Mutating a minibinder against RNA polymerase subunit sigma-70

The target is a bacterial RNA polymerase subunit of the sigma-70 family, and its sequence here may cover only one domain. The binding site is mostly helical, with aromatic and aliphatic side chains interspersed with polar and charged ones.

Target sequence: MEDHQIIALYFQRDENAIAQTEQKYLPYCRKIAVQLLGCAEDAEEALNDTWLAAWNCIPPHEPACLRTFLGRLTRNICLKAVRAAHTKKRGSAEMRVVFEEIEEWLASDQDVEREVTQQALADSISEFLGSIPDAERKVFVRRYWYMQSVSEIAEAHGFSESKVKSMLFRSRKKLYTKLKKEHYL

The starting design, a minibinder of 92 residues: GEKELRIMGQIKAFLFLHAQLVNTLRSAKRKGAGKAERKAIIADVRKKYKEVRANFKTKMEEITGDEDVLDHAQEIMDFADGLLEGAIQDLQ

In silico complex, binder last:
């Protein structure tokens, strides 16, 4: 089927447009998807998303060259998926660093066997965060809520990495001193 | 705001309590705990973690309906689950 006939099916809202697009352009779009995603399963998911994106864009979009349009859609969908996968993998690595830091701090205080009420501990930490300067609090939140690296926090605040490390060290020390005084540690 | 402070309090409390449980398992391994003691410690840690995790989840859902915040809390719990299970397997 010629490209102008396929585009006409899209404008008529005839779902055969999807089947004709897939029949004609699947090998072309699959090559792009496999090259970018590296595996057939991920490629098939991206291709299904490509067909749906074309259905939703045509109309009102009227591509001058259907092949080029579909290639661009496929590439954009695949690159978005690649970026999302990299973000998730990086977040997990830094999450491990944060968990290990806390484990090390608590291991140095291993002499204390105390059952701690979870809510009372949470309330004490909330109180602590309310009592410190805004800049220190925001750095602490980025570290322990958003699990950002020292480098990412420094970039976000316009601070040096040394300043961020010092702020986190002081905030952690203040918090642990408060928790020890209140018998949570 | 005040809601954000409560969220941070819950998250940091969860991280602290999780770390205490992991360190309990590591201490037992370092001390060379016997088979019966290891089994008892693991059972106690699993029970305590189940409570800590459930309380954290419930409290976060009480504080906010923000799906992005709750999804992130779930990611934290899933990661914590893996770390604790790893420490349990190392003690076994």
């Amino acid at each position: 089927m010629e490209d102008h006939q396929i585009i006409a099916l899209y404008f008529q809202r005839d779902e055969n447009a999807i089947a004709q697009t897939e029949q004609k352009y699947l090998p072309y779009c699959r090559k792009i998807a496999v090259q970018l995603l590296g595996c057939a399963e991920d490629a098939e998911e991206a291709l299904n998303d490509t067909w749906l994106a074309a259905w939703n864009c045509i109309p009102p979009h009227e591509p001058a060259c259907l092949r080029t349009f579909l290639g661009r859609l496929t590439r954009n969908i695949c690159l978005k998926a690649v970026r999302a996968a990299h973000t998730k993998k990086r977040g997990s690595a830094e999450m491990r660093v944060v968990f290990e830091e806390i484990e090390e701090w608590l291991a140095s205080d291993q002499d204390v066997e105390r059952e701690v009420t979870q809510q009372a501990l949470a309330d004490s930490i909330s109180e602590f965060l309310g009592s410190i300067p805004d800049a220190e609090r925001k750095v602490f939140v980025r570290r322990y809520w958003y699990m950002q690296s020292v480098s990412e926090i420094a970039e976000a605040h316009g601070f040096s990495e040394s300043k961020v490390k010092s702020m986190l060290f002081r905030s952690r020390k203040k918090l642990y001193t408060k928790l020890k005084k209140e018998h949570y540690l | 705001g005040e809601k954000e402070l409560r969220i941070m309090g819950q998250i940091k409390a969860f991280l602290f309590l999780h770390a205490q449980l992991v360190n309990t398992l590591r201490s037992a391994k370092r001390k060379g705990a016997g088979k019966a003691e290891r089994k008892a410690i693991i059972a106690d840690v699993r029970k305590k973690y189940k409570e800590v995790r459930a309380n954290f989840k419930t409290k976060m859902e009480e504080i906010t309906g923000d799906e992005d915040v709750l999804d992130h809390a779930q990611e934290i719990m899933d990661f914590a689950d893996g770390l604790l299970e790893g420490a349990i397997q190392d003690l076994q």

The binder's first helix supplies most of the interface, meeting target residues that include Phe99, Glu103, Leu121, Ile125 and Trp145. Its second helix reaches the target's Gln118, and its third lies against Phe99 and Trp145. Every structure and effect described here comes from computational prediction, and none is measured. Each mutant is made from, and compared with, the best design so far, called the incumbent.

The first mutant has aspartate in place of Glu75 and is predicted to be neutral. Either side chain, on the third helix, only grazes the target's Met95, so shortening it while keeping the charge alters little. The starting design remains the incumbent.

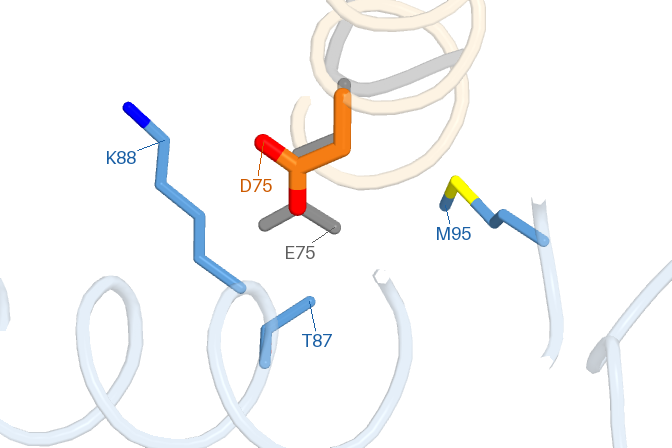
Aspartate (orange, the new side chain) in place of Glu75 (gray, the old one), with target Thr87, Lys88 and Met95 in blue. Each close-up shows one of several predicted models, with close polar atoms joined by dashes; the text counts only contacts that most of the models share.

Lysine in place of Arg6, on the first helix, leaves predicted affinity about the same. Both residues are positive and make only glancing contact with the target's Ser126. The mutation is not kept.

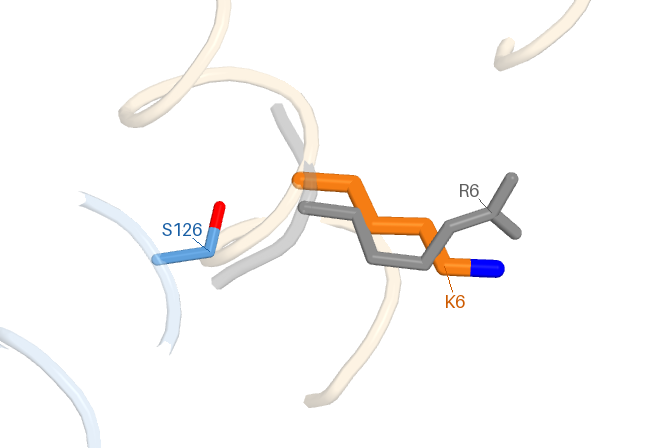
Lysine in place of Arg6, beside target Ser126.

On the second helix, tyrosine in place of Phe56 is expected neither to help nor to hurt. The ring scarcely reaches the target's Gln118, and the added hydroxyl finds no partner on the target. Phenylalanine stays.

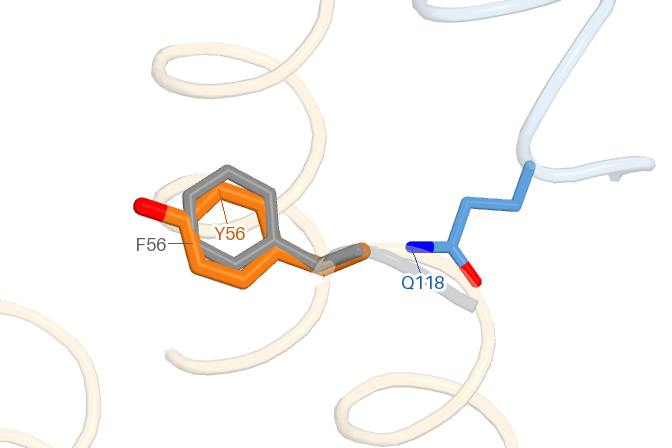
Tyrosine in place of Phe56, near target Gln118.

With threonine in place of Gly9 and isoleucine in place of Val52, predicted affinity falls sharply. Gly9, on the first helix, lightly touches the target's Ala122, Ile125 and Ser126, whereas threonine presses against all three. Nearby, binder Leu5 and Gln10 lose their hydrogen bonds to target Ser126 and Gln119, which suggests that the branched side chain nudges the helix out of position. Ile52 keeps a backbone hydrogen bond to target Gln118 but loses valine's packing there, so either mutation could contribute. Both are dropped.

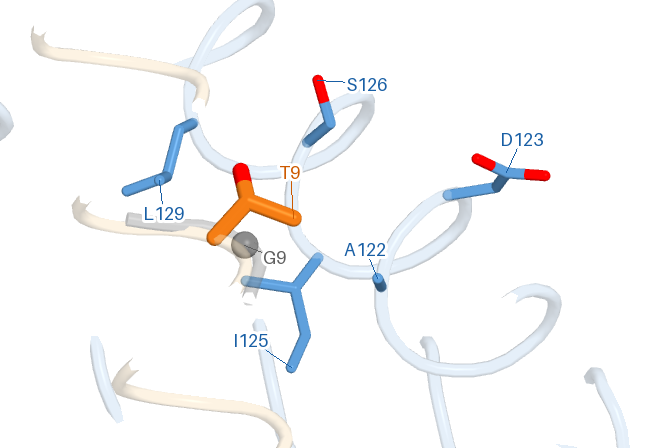
Threonine in place of Gly9, facing target Ala122, Ile125 and Ser126.

Proline in place of Ala13, together with aspartate in place of Asn23, is predicted to be strongly deleterious. In the incumbent, Ala13 rests on the target's Leu121 and Ala122, and Asn23 hydrogen bonds to the backbone of target Glu103. The mutant cannot be placed reliably on the target, so only general chemistry offers an explanation. Proline lacks the amide hydrogen that a helix needs, and aspartate would bring a negative charge near a glutamate. Neither is kept.

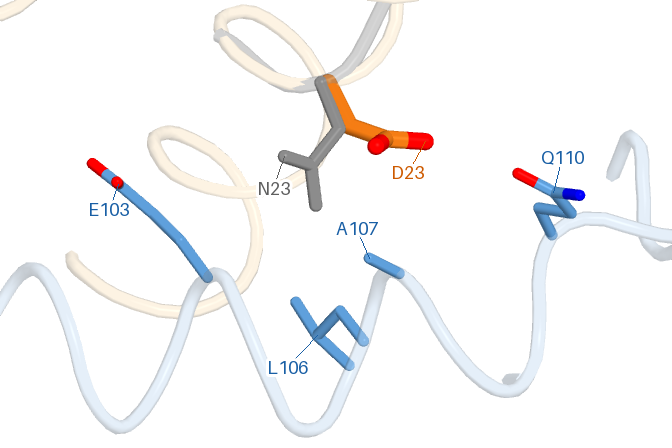
Aspartate in place of Asn23, laid onto the earlier design's pose, with target Glu103, Leu106, Ala107 and Gln110.

Isoleucine in place of Phe16, on the first helix, is predicted to be beneficial. Phenylalanine lies against the target's Leu121 and Leu179; isoleucine keeps Leu121 and trades Leu179 for Trp105 and Leu106. Both side chains are hydrophobic, so the gain probably comes from shape, with the smaller, branched one fitting this patch better than a flat ring. This mutant becomes the incumbent.

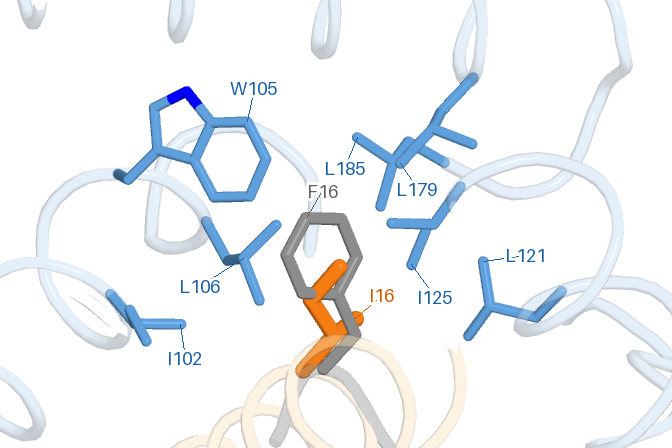
Isoleucine in place of Phe16, among target Trp105, Leu106, Leu121 and Leu179.

Tyrosine in place of Asp68, on the third helix, has little predicted effect. Aspartate brushes the target's Arg83, while tyrosine settles against it. An added contact need not improve a design, and this one is not carried forward.

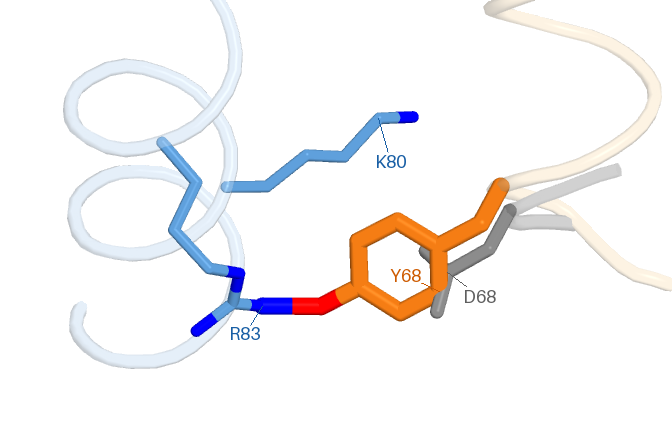
Tyrosine in place of Asp68, with target Lys80 and Arg83.

A mutant with lysine in place of Arg6 and serine in place of Gly9 is expected to hurt binding. Lys6 makes no lasting contact. Ser9 fits against the target's Ala122, Ile125 and Ser126 and hydrogen bonds to the Ser126 backbone, but binder Leu5 loses its own bond to that residue, as it does in the threonine mutant. Since lysine alone is neutral in the starting design, serine is the likelier cause: the helices may approach too closely here to welcome a side chain. The incumbent stands.

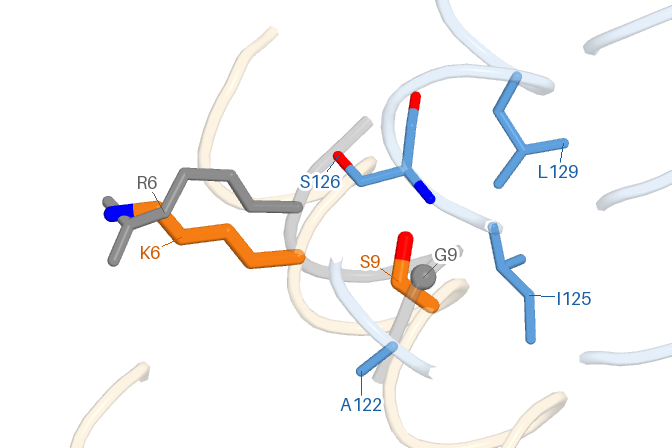
Serine in place of Gly9 and lysine in place of Arg6, with target Ala122, Ile125, Ser126 and Leu129.

Combining lysine in place of Gln20 with glutamate in place of Asp71 is predicted to be neutral. Position 20, on the first helix, skims the target's Leu106 and Tyr184 before and after, and position 71, on the third, has no stable partner in either form. Neither mutation is retained.

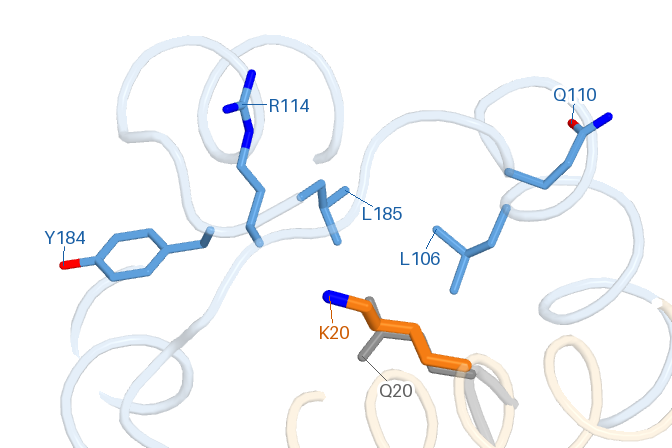
Lysine in place of Gln20, near target Leu106, Arg114, Tyr184 and Leu185.

With aspartate in place of Lys12 and alanine in place of Leu15, predicted affinity holds steady. On the first helix, Lys12 lies along the target's Ile125, Phe140 and Leu175, of which aspartate keeps only Ile125. Leu15 meets target Phe99, Ile102 and Met147, while alanine hardly reaches the first two. The contacts do not explain why so much packing can be spared. The incumbent is unchanged.

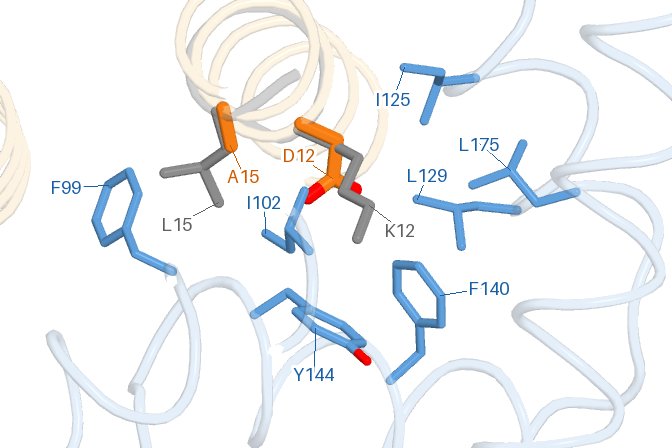
Aspartate in place of Lys12 and alanine in place of Leu15, with target Phe99, Ile102, Ile125, Phe140 and Leu175.

Leucine in place of His18, also on the first helix, is predicted to be deleterious. Both residues contact the target's Phe99, but the surrounding contacts rearrange: binder Leu15 loses target Phe99 and Met147, and binder Ala19 shifts from target Ile102 to Phe99. Since trimming Leu15 is tolerated in the previous mutant, those losses may not be the cause. Histidine's flat, polar ring may simply suit this spot better than a branched hydrocarbon, and it stays.

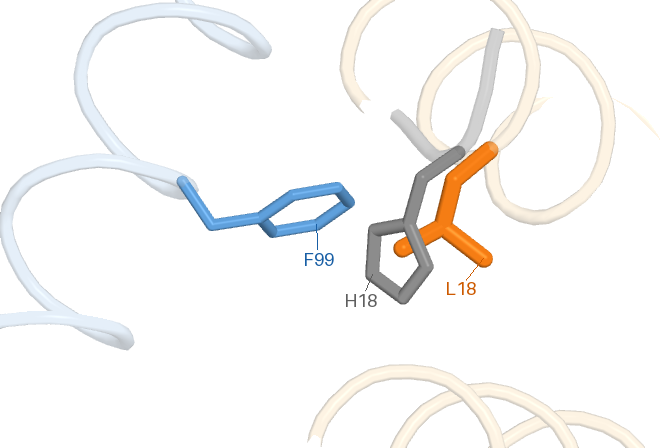
Leucine in place of His18, against target Phe99.

Phenylalanine in place of Asn23, paired with methionine in place of Ala80, is expected to hurt a great deal. Phe23 gives up the hydrogen bond to the target's Glu103 backbone and finds no steady contact in return. Met80, on the third helix, meets target Phe99 as alanine does, but binder Leu15 loses Phe99 and Met147, and binder Ile16 loses target Leu106. A missing polar anchor, crowding around Phe99, or both could be responsible. The pair is discarded.

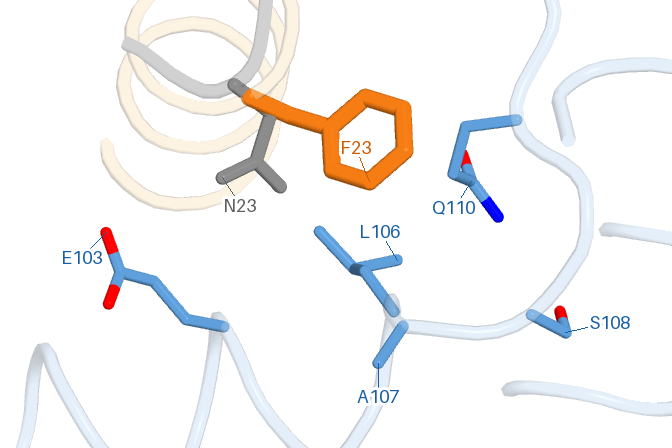
Phenylalanine in place of Asn23, near target Glu103, Leu106, Ala107 and Ser108.

With threonine in place of Ile11 and tyrosine in place of Leu83, predicted affinity rises. Thr11, on the first helix, preserves the contact with the target's Trp145, which binder Ile7 now joins. On the third helix, Leu83 contacts only target Phe99, whereas tyrosine also lies against Glu100 and hydrogen bonds to Glu103. A ring tipped with a hydroxyl plausibly suits this border between aromatic and acidic surface, although neither mutation is tested alone. Both join Ile16 in the new incumbent.

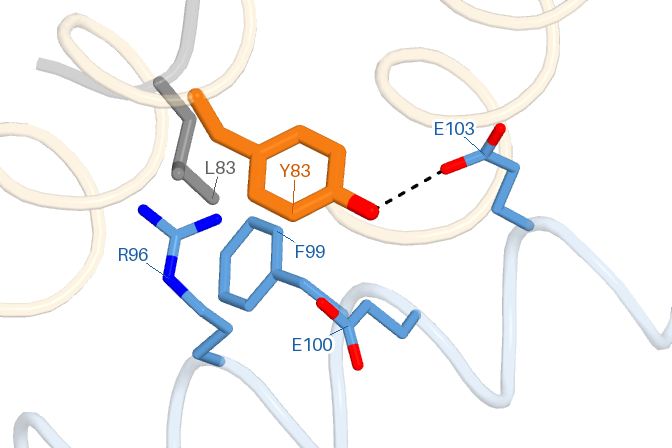
Tyrosine in place of Leu83, with target Arg96, Phe99, Glu100 and Glu103.

Threonine in place of Lys59 and alanine in place of Phe79 are together predicted to be neutral. On the second helix, threonine largely withdraws from the target's Gln119. On the third, alanine keeps target Met95 and Phe99 but loses Arg96. New packing on target Glu103 by binder Ala19, Asn23 and Tyr83 may offset these losses. Neither mutation is adopted.

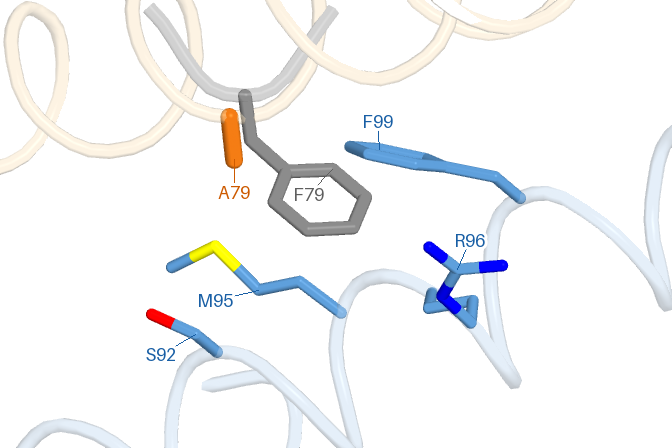
Alanine in place of Phe79, with target Ser92, Met95, Arg96 and Phe99.

The next mutant carries histidine in place of Asn23 and threonine in place of Asn55, and its predicted affinity is essentially unchanged. Histidine exchanges the hydrogen bond to the target's Glu103 backbone for one to the backbone of Ser108, hinting that position 23 can accept another polar side chain that reaches the main chain. Thr55 still lies against target Gln118 but no longer hydrogen bonds to it. The incumbent keeps both asparagines.

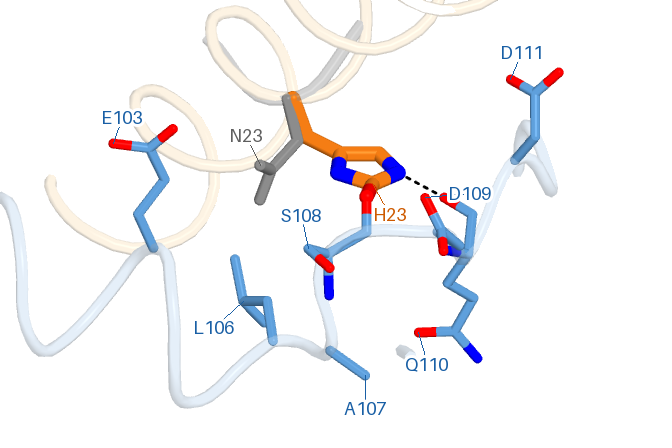
Histidine in place of Asn23, with target Glu103 and the stretch from Leu106 to Asp111.

Isoleucine in place of Val52, with arginine in place of Tyr83, is expected to make little difference. The arginine keeps the packing on target Phe99 and Glu100 and forms salt bridges with Glu100 and Glu103, but its closeness to the target's positive Arg96 may cancel that benefit. Ile52 retains the backbone bond to target Gln118, and its tolerance here adds to the suspicion on Thr9 in their earlier pairing. Val52 and Tyr83 remain.

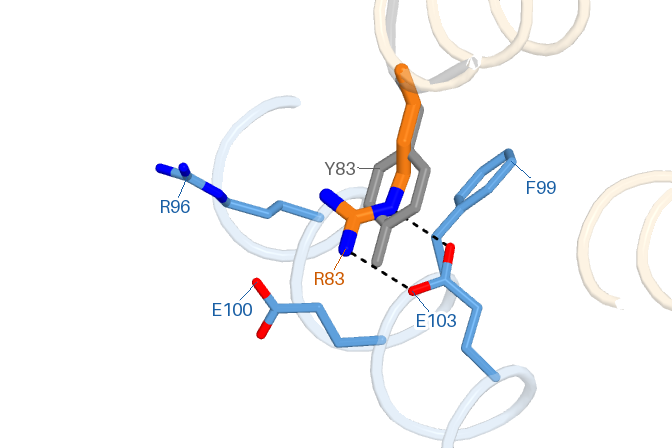
Arginine in place of Tyr83, among target Arg96, Phe99, Glu100 and Glu103.

Glutamate in place of Gln10 and proline in place of Ile76 leave predicted affinity level. Glu10 maintains the hydrogen bond to the target's Gln119 and the contact with Ala122, though it sits near the negative Asp123. Pro76 gives up isoleucine's packing on target Trp145 and Met147, while binder Ala73 picks up Trp145. Proline usually strains a helix, and the contacts do not fully explain its tolerance in the third one. The pair is not kept.

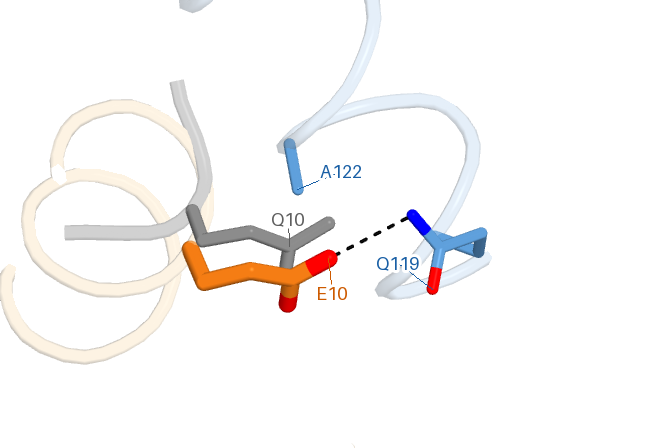
Glutamate in place of Gln10, beside target Gln119 and Ala122.

Valine in place of Ile7, combined with tyrosine in place of Ala19, is predicted to be highly deleterious. Both lie on the first helix, and Val7 still contacts the target's Trp145. Ala19 rests on target Ile102 alone, whereas tyrosine extends to Glu103 and Leu106. New contacts appear, including a salt bridge from binder Arg30 to target Asp111, but binder Val22 loses its packing on Glu103, and binder Asn23 its hydrogen bond. The large ring may displace this part of the helix, though its effect is not separated from that of valine. Both mutations are dropped.

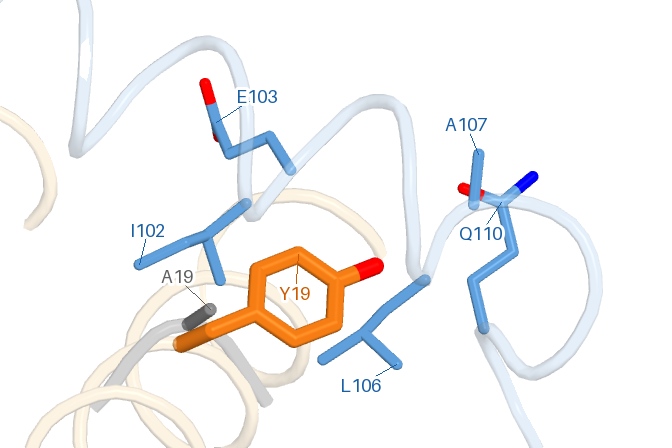
Tyrosine in place of Ala19, with target Ile102, Glu103, Leu106, Ala107 and Gln110.

The best design overall has threonine in place of Ile11, isoleucine in place of Phe16 and tyrosine in place of Leu83. Its predicted affinity is far above that of the starting design, and its interface is modelled with confidence.

Final sequence: GEKELRIMGQTKAFLILHAQLVNTLRSAKRKGAGKAERKAIIADVRKKYKEVRANFKTKMEEITGDEDVLDHAQEIMDFADGYLEGAIQDLQ

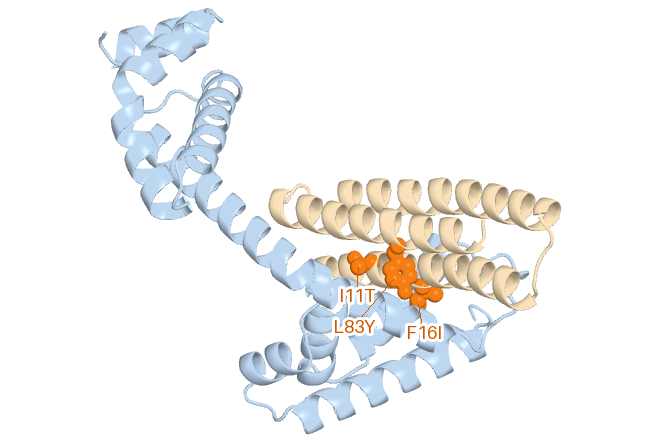
The final complex, with the target in pale blue, the binder in pale orange, and binder Thr11, Ile16 and Tyr83 as orange spheres.

Against this target, the predictions favor a closely seated first helix with well-fitted hydrophobic side chains. Binder Met8 lies among the target's Leu129, Phe140, Val141, Tyr144 and Trp145, and at position 16 isoleucine, reaching target Trp105, Leu106 and Leu121, is preferred to phenylalanine. Beside target Phe99, they favor histidine over leucine at binder position 18. At position 83, tyrosine and arginine, which both pack on Phe99 and bond to Glu103, fare similarly in designs carrying Thr11. Position 23 appears to suit a polar residue that can hydrogen bond to the target's backbone.

The predictions also favor keeping the binder's small residues, Gly9, Ala13, Ala19 and Ala80. Mutants with proline at 13 or more bulk at the others all fare worse, although each carries a second mutation. Substitutions at lightly touching positions such as 6, 20, 56 and 75 offer little, and new contacts are best avoided when they come at the cost of the hydrogen bonds that seat the first helix.